Designing a minibinder against a Myxococcota STAS/SEC14 domain protein

A phenylalanine on one of the target's helices is the landmark of this site. With a second phenylalanine and an isoleucine, it forms a greasy patch bordered by glutamines and charged side chains. The target is a STAS/SEC14 domain-containing protein from Myxococcota, and the binder is a helical miniprotein of 88 residues.

Target sequence: MVTVENREGRLIEVRQTGRVTVEELQASFPVFQRILSSKRERFVMATDWRGMRVLDSKTSEFLLGIMRDKNDRIERQVLVMDPSAVMGLQVHRLFKDAGGESRAVFESPDQARAWLDGVLTPLEMGSLRRFLTAGMAA

Starting binder: MSKKEIKKVIKEAEKAAKKANPEIKAVLEGVIAFLKDGAANFFRASLKHYAEKDPKFREQAEILEKEGVTPETAKKILKKLKKLVKKQ

The predicted pose of the binder on its target:
């Protein structure tokens, strides 16, 4: 499952769960493009991978390509994931290979939110808080 | 290719995408994203993916690989995709 939303200001909220496919990433891209086209400013991206399985190499390569297309439009990206050494290695390699804007990964939603403190407006931070809470396992 | 010509090609691609089945539409969205927003990697990767699944996209993928991702190549690929839309 892939969802892409812009609820507040310059904050893009991306959630990926389960086995994410190339088709799902491809289908989500026009939504992402529409959001980016809505403003001249660069965006801040919050990506939630809690509950996502490790990407296979084909899907990871596809994602890398679209991250590179968007480097100049993303000011900062935070990613939240479940505790996993394998996922951590995948994310660090992906961020290294993508190049471009400032990116960070955290297992703690609180640390992810803190890393964006001073970057987001109060309304955007409130939306981020709700987004990260909604991704918590029940 | 001029800005005016690029805008015309985008409109043609959008019109074709409205009539296209999901696979052809997905490839057409790569053309549109590239011409509108410079999403060259998205275009290349989308076409590669669908060419691996269905031989009807193989020629277009080979053209893109040999000639590169340019407005001229995108227009050439659009002409071939429009033929696929007519035959679907």
């Amino acid at each position: 499952m892939v969802t892409v939303e812009n609820r507040e200001g310059r904050l893009i909220e991306v959630r990926q769960t389960g086995r994410v496919t190339v088709e799902e990433l491809q289908a989500s891209f026009p939504v992402f493009q529409r959001i980016l086209s809505s403003k001249r400013e660069r965006f801040v991206m919050a990506t939630d991978w809690r509950g996502m399985r490790v990407l296979d190499s084909k899907t990871s390569e596809f994602l890398l390509g679209i991250m590179r297309d968007k480097n100049d439009r993303i000011e900062r990206q935070v990613l939240v994931m479940d505790p996993s050494a394998v996922m951590g290695l995948q994310v660090h390699r992906l961020f290294k290979d993508a190049g471009g804007e400032s990116r960070a990964v955290f297992e703690s939603p609180d640390q992810a939110r803190a890393w964006l403190d001073g970057v987001l407006t109060p309304l955007e931070m409130g939306s981020l808080r709700r987004f990260l809470t909604a991704g918590m396992a029940a | 290719m001029s800005k005016k010509e690029i805008k015309k090609v985008i409109k043609e691609a959008e019109k074709a995408a409205k009539k296209a089945n999901p696979e052809i539409k997905a490839v057409l969205e790569g053309v549109i994203a590239f011409l509108k927003d410079g999403a060259a990697n998205f275009f290349r990767a989308s076409l590669k993916h669908y060419a691996e699944k269905d031989p009807k996209f193989r020629e277009q993928a080979e053209i893109l690989e040999k000639e590169g991702v340019t407005p001229e190549t995108a227009k050439k690929i659009l002409k071939k995709l429009k033929k696929l839309v007519k035959k679907q």

Every structure here is a prediction, and every effect on binding is a computational judgment of the modelled interface, not a measurement.

At the start, the binder's third helix lays Phe42 against the target's patch of Phe29, Phe62 and Ile66. The binder's second helix and the loop after it meet the target's Gln26, Phe29 and Gln33. Each round alters the working design, the best one so far, and is compared with it.

What does A40R do near the start of the binder's third helix, where Ala40 only grazes the target's Asp69? It is predicted to leave binding about the same and is not kept. Arg40 makes a backbone hydrogen bond with Asp69 but no salt bridge, while the binder's His49 stops packing against the target's Glu23.

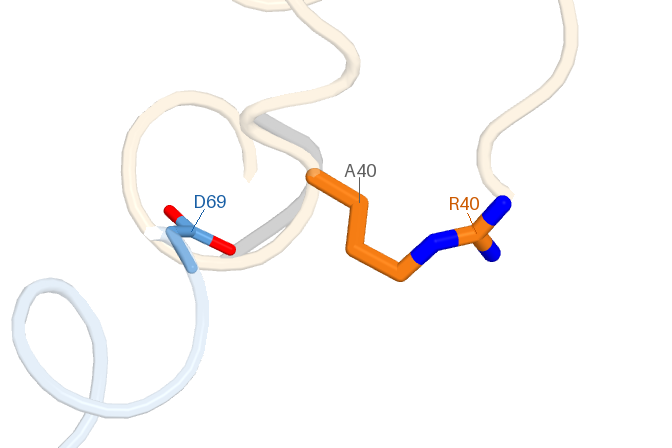
A40R beside the target's Asp69, with the old side chain in gray, the new one in orange and target residues in blue. The close-ups each come from a single predicted structure, whose polar contacts are dashed; the text counts only contacts that most of the models share.

How does S46Y fare further along that helix, where Ser46 brushes the target's Gln26 and Phe62? It is predicted to impair binding severely. No reliable binding arrangement emerges, so there are no new contacts to read. A tyrosine ring may simply be too big for the space.

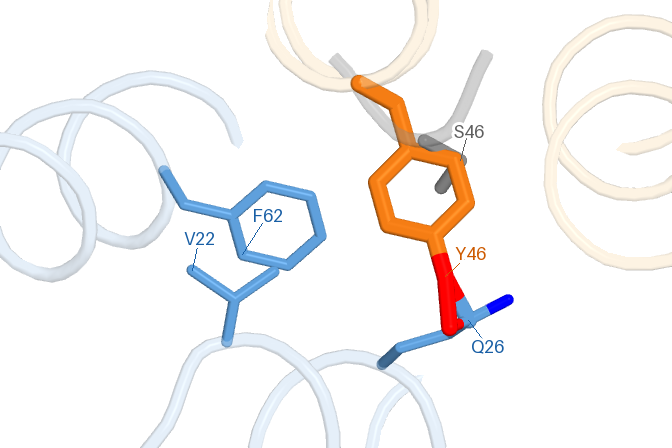
S46Y with the target's Val22, Gln26 and Phe62.

What about E23Q/A39M/V69A? The binder's Glu23 and Val69 have no lasting contact with the target, while Ala39, in the loop, rests on the target's Phe29. The combination is predicted to impair binding greatly. Met39 reaches the target's Phe29, Asp69 and Lys70, the other two positions stay out of contact, and the binder's Ser46 gains a hydrogen bond to the target's Gln26. Methionine could crowd the loop, but the blame cannot be assigned to one replacement.

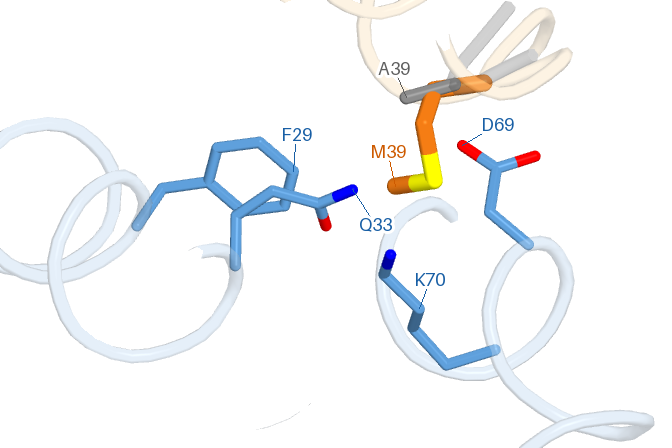
A39M with the target's Phe29, Gln33, Asp69 and Lys70.

How does E29D play out in the binder's second helix, where Glu29 lightly touches the target's Gln26 and Pro30? This one is predicted to improve binding, and it joins the working design. Asp29 packs against Pro30. The charge is unchanged, so the likely benefit is a shorter, less flexible side chain that settles more neatly against the proline ring.

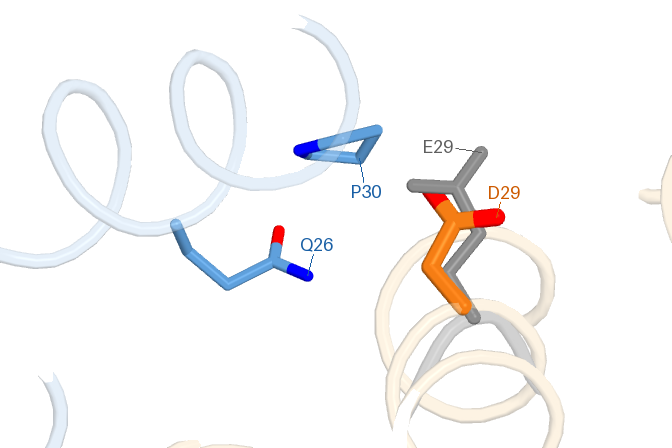
E29D with the target's Gln26 and Pro30.

What happens with A39D, given that the binder's Ala39 now lies against the target's Phe29 and Asp69? The replacement is predicted to impair binding sharply. Asp39 keeps both contacts and forms a salt bridge with the target's Lys70, but it also brings a negative charge close to Asp69. That repulsion, along with the cost of shielding a charge from water beside Phe29, probably outweighs the bridge.

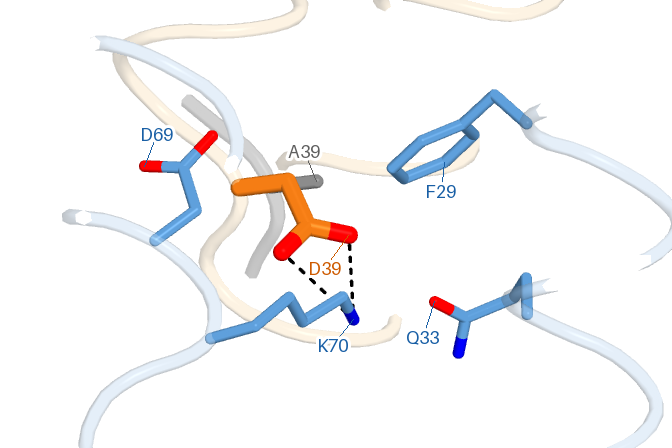
A39D with the target's Phe29, Gln33, Asp69 and Lys70.

Next, what does N41H do? The binder's Asn41 packs against the target's Gly65 and Asp69, and hydrogen bonds to Asp69 through both backbone and side chain. Histidine is predicted to impair binding. It keeps the packing and the backbone bond and also touches the target's Arg68, but the side-chain hydrogen bond is gone. The asparagine amide seems to have a geometry that the ring cannot copy.

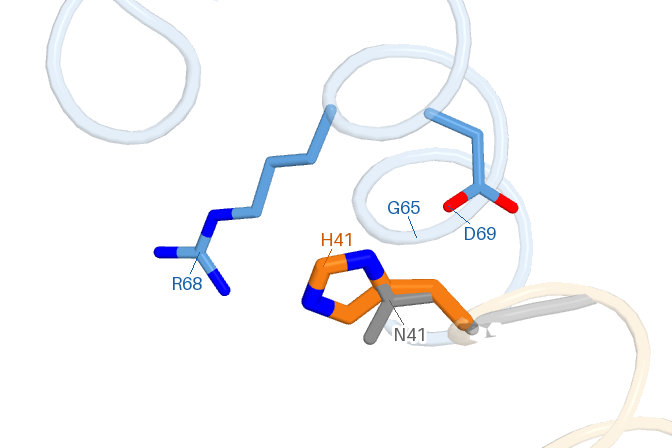
N41H with the target's Gly65, Arg68 and Asp69.

How does the interface respond to F42L? The binder's Phe42 contacts the target's Gln26, Phe29, Phe62 and Ile66, with a backbone hydrogen bond to Asp69. Leucine is predicted to impair binding by a wide margin. It keeps all of these except Gln26, which picks up contacts from the binder's Ala26 and Ser46, while the binder's Ala39 slips off Phe29. Leucine presumably fills the patch less well than a flat aromatic ring.

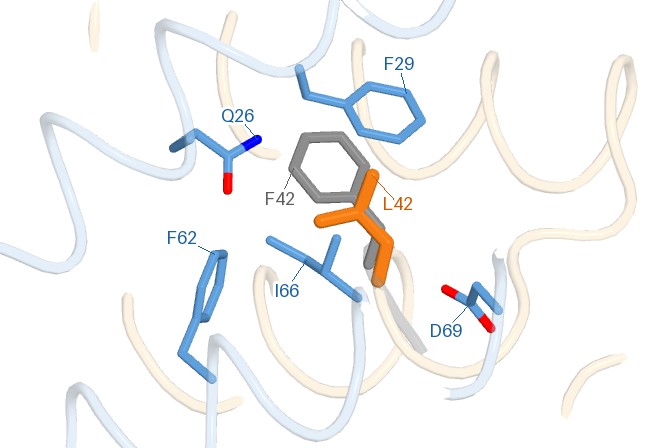
F42L with the target's Gln26, Phe29, Phe62, Ile66 and Asp69.

What does A40R do now that the binder carries Asp29? Ala40 still only skims the target's Asp69. Once again, the replacement is predicted to have no real effect on binding and is set aside. The backbone hydrogen bond to Asp69 reappears, and the arginine side chain finds no steady partner.

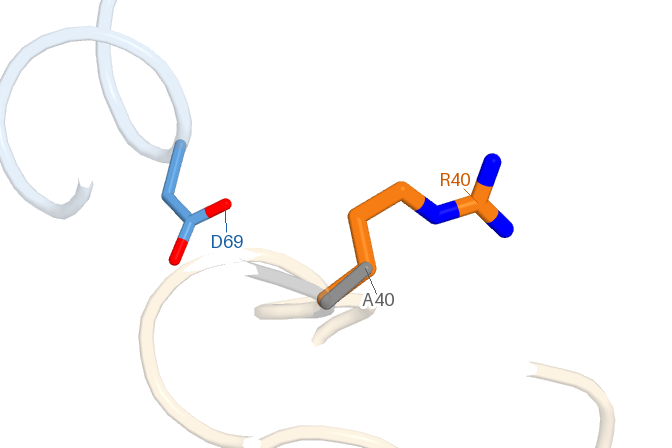
A40R with the target's Asp69.

And A39S/A40S/H49Y? The two binder alanines sit by the target's Asp69, with Ala39 also on Phe29, while the binder's His49 packs against the target's Val22 and Glu23 and hydrogen bonds to the latter. Together they are predicted to improve binding, and all three are carried forward.

Ser39 keeps its packing and adds a hydrogen bond to the target's Lys70, Ser40 makes a backbone bond with Asp69, and Tyr49 preserves the histidine's contacts. The binder's Asp37 also gains a salt bridge to Lys70, and its Ala33 a backbone bond with the target's Gln33. A small, neutral serine plausibly engages Lys70 without repelling Asp69, though no replacement can be credited alone.

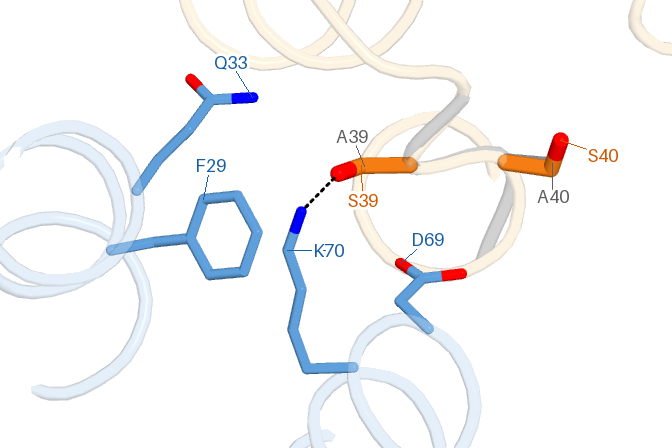
A39S/A40S with the target's Phe29, Gln33, Asp69 and Lys70.

What comes of Q60A in the binder's fourth helix, where Gln60 has no regular contact with the target? It is predicted to leave binding essentially unchanged, and the glutamine stays. Alanine makes no contact either, as befits a position away from the interface.

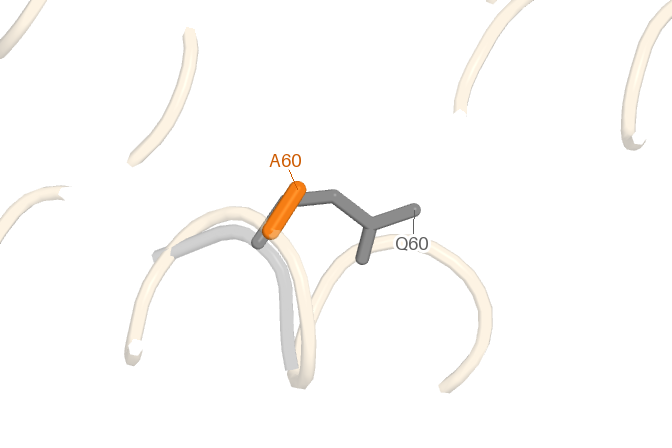
Q60A, with no target residue close enough to be drawn.

How does S46T do, with the binder's Ser46 still just brushing the target's Gln26 and Phe62? Threonine is predicted to improve binding and enters the working design. Thr46 packs against Gln26. Its extra methyl group probably fills a small gap, one too tight for the tyrosine tried earlier.

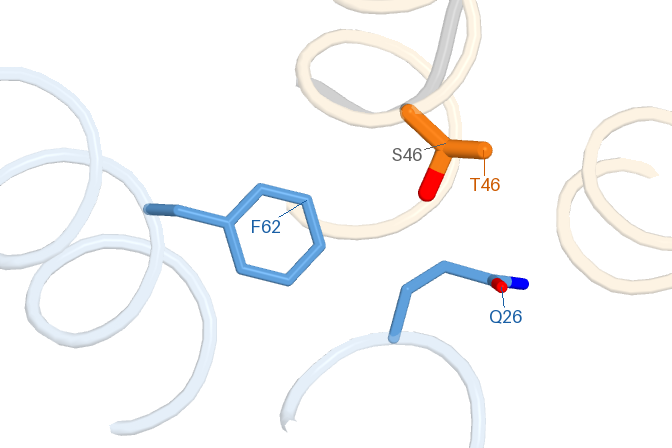
S46T with the target's Gln26 and Phe62.

What follows from S39N/Y49A/Y50K? The binder's Ser39 touches the target's Phe29, Asp69 and Lys70, Tyr49 holds the target's Val22 and Glu23, and Tyr50 grazes its Glu23 and Gln26. The set is predicted to impair binding heavily, and the binder shifts position. Asn39 now hydrogen bonds to the backbone of the target's Gly88 and packs against its Val105, while Ala49 and Lys50 have no stable contacts. Losing the Tyr49 ring may release one end of the helix, but the three effects cannot be separated.

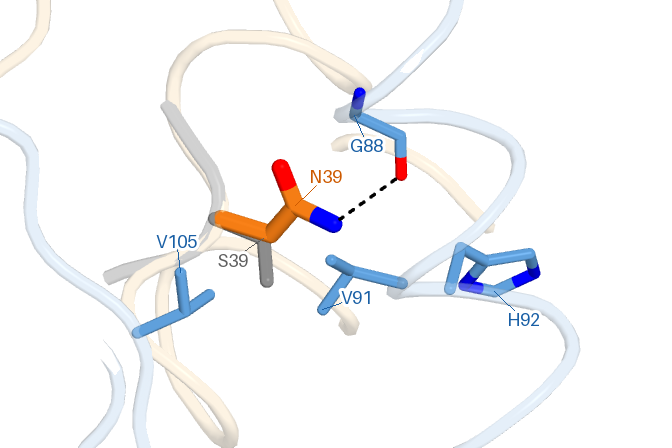
S39N with the target's Gly88, Val91, His92 and Val105, the old binder laid onto the new pose.

How about F42I/T46V/Y49A, all on one face of the binder's third helix? Phe42 covers the target's greasy patch, Thr46 meets its Gln26, and Tyr49 meets its Val22 and Glu23. These replacements are predicted to impair binding drastically, and no dependable placement of the binder is found. Removing two rings from the contact face is a likely cause, so the round says little about valine itself.

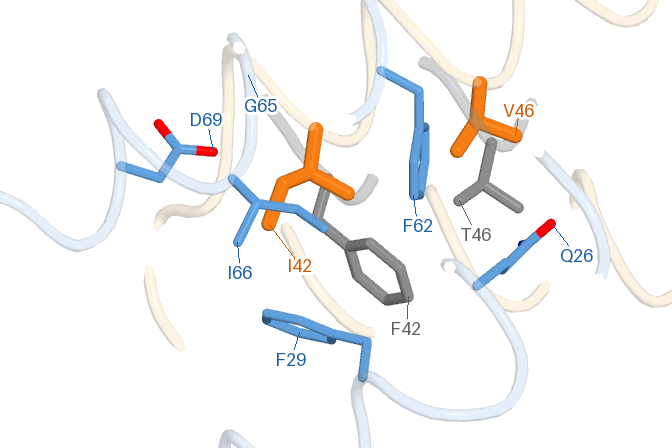
F42I/T46V with the target's Gln26, Phe29, Phe62, Gly65, Ile66 and Asp69.

What is the effect of A26F in the second helix, where the binder's Ala26 has a backbone hydrogen bond with the target's Gln26? It is predicted to impair binding strongly. The ring packs against the target's Glu23 and Gln26, but the backbone bond disappears and the binder's Thr46 trades its packing on Gln26 for a hydrogen bond. The binder's Tyr50 also bonds to Gln26, and its Lys48 pairs with the target's Glu61. Despite these additions, the bulk appears to disturb a close fit around the glutamine.

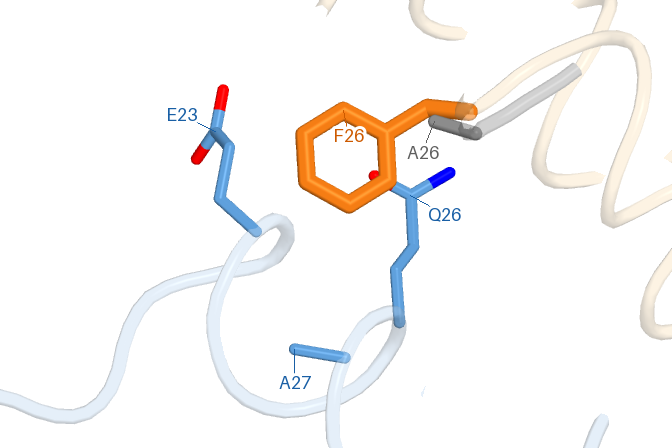
A26F with the target's Glu23, Gln26 and Ala27.

Where does A26L/A33L/F42A lead? The binder's Ala26 and Ala33 have backbone bonds with the target's Gln26 and Gln33 respectively, and Ala33 joins Phe42 against the target's Phe29. The trio is predicted to impair binding badly. The binder moves to the target's Leu89, which Leu26 and Ala42 pack against and Leu33 only skims. Enlarging two close-fitting alanines while removing the central ring probably spoils the original fit, though their shares are unknown.

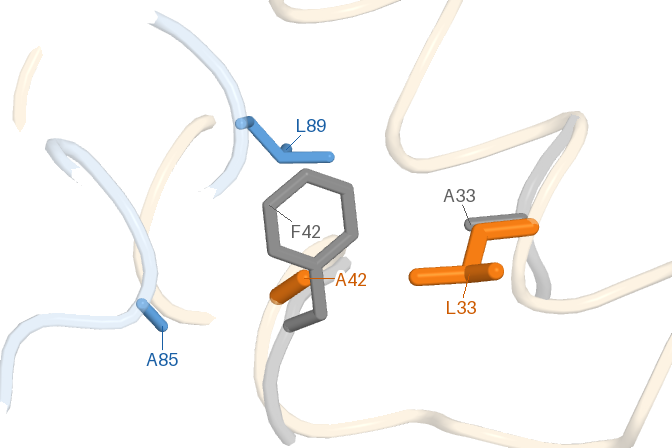
F42A/A33L with the target's Ala85 and Leu89, the old binder laid onto the new pose.

What does F42Y do, adding a hydroxyl to the binder ring that touches the target's Gln26, Phe29, Phe62 and Ile66? It is predicted to impair binding substantially. Tyr42 keeps the three hydrophobic partners and the backbone bond to the target's Asp69, but loses Gln26. The binder's Ala26 and Thr46 lose their hold on that glutamine too, and new contacts from its Lys48 and Tyr50 do not compensate. As with leucine, the shape seems not to match, here perhaps because the hydroxyl needs more room.

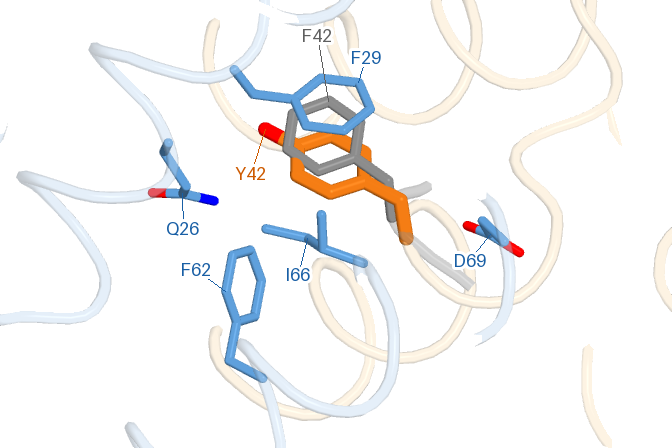
F42Y with the target's Gln26, Phe29, Phe62, Ile66 and Asp69.

How does Q60A fare with Thr46 in place, the binder's Gln60 still lying clear of the target? It is predicted to make no appreciable difference to binding and is not adopted. Ala60 again has no target partner.

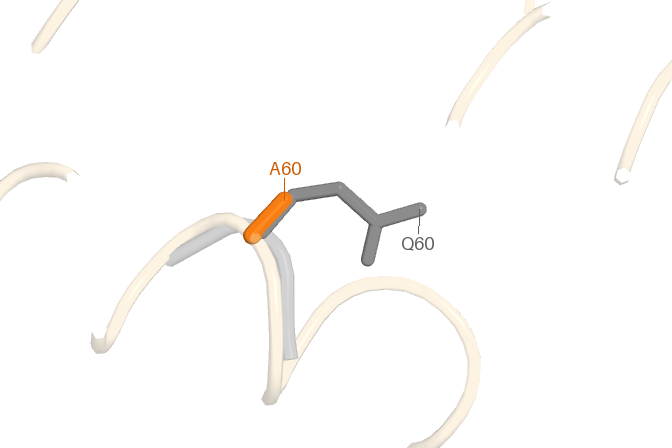
Q60A, with no target residue near enough to show.

The best design overall carries E29D/A39S/A40S/S46T/H49Y. It is predicted to improve binding greatly over the starting binder, and its interface is modelled with confidence.

Final binder: MSKKEIKKVIKEAEKAAKKANPEIKAVLDGVIAFLKDGSSNFFRATLKYYAEKDPKFREQAEILEKEGVTPETAKKILKKLKKLVKKQ

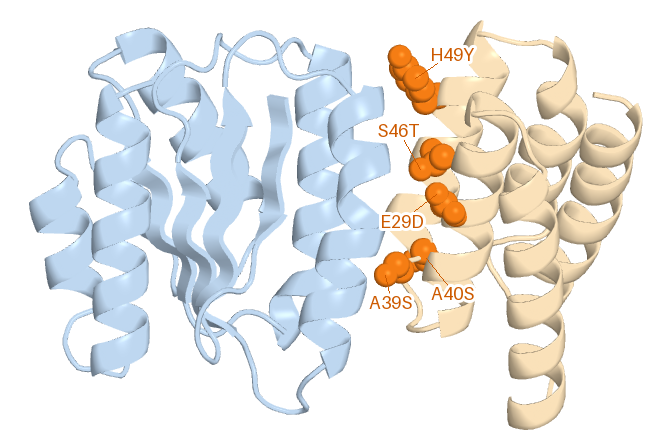
The final complex, with the target in pale blue, the binder in pale orange and the side chains that differ from the start as orange spheres.

The predictions favor a binder centred on phenylalanine at position 42, set against the target's Phe29, Phe62 and Ile66, where neither leucine nor tyrosine stands in for it. Around that ring they favor compact binder side chains: alanine at 26 and threonine at 46 beside the target's Gln26, and aspartate at 29 against its Pro30. Large rings at 26 or 46 are best avoided.

At the polar edge, the preferred design has Asn41 bonding to the target's Asp69, a small neutral residue at 39 and Asp37 pairing with the target's Lys70. A negative charge at 39 is disfavored. At the other end, it keeps a hydrogen-bonding ring at 49 against the target's Val22 and Glu23, and a salt bridge from Glu52 to the target's Lys58, although the separate contributions of these two are untested. Throughout, the predictions favor preserving this close fit over adding contacts that disturb it.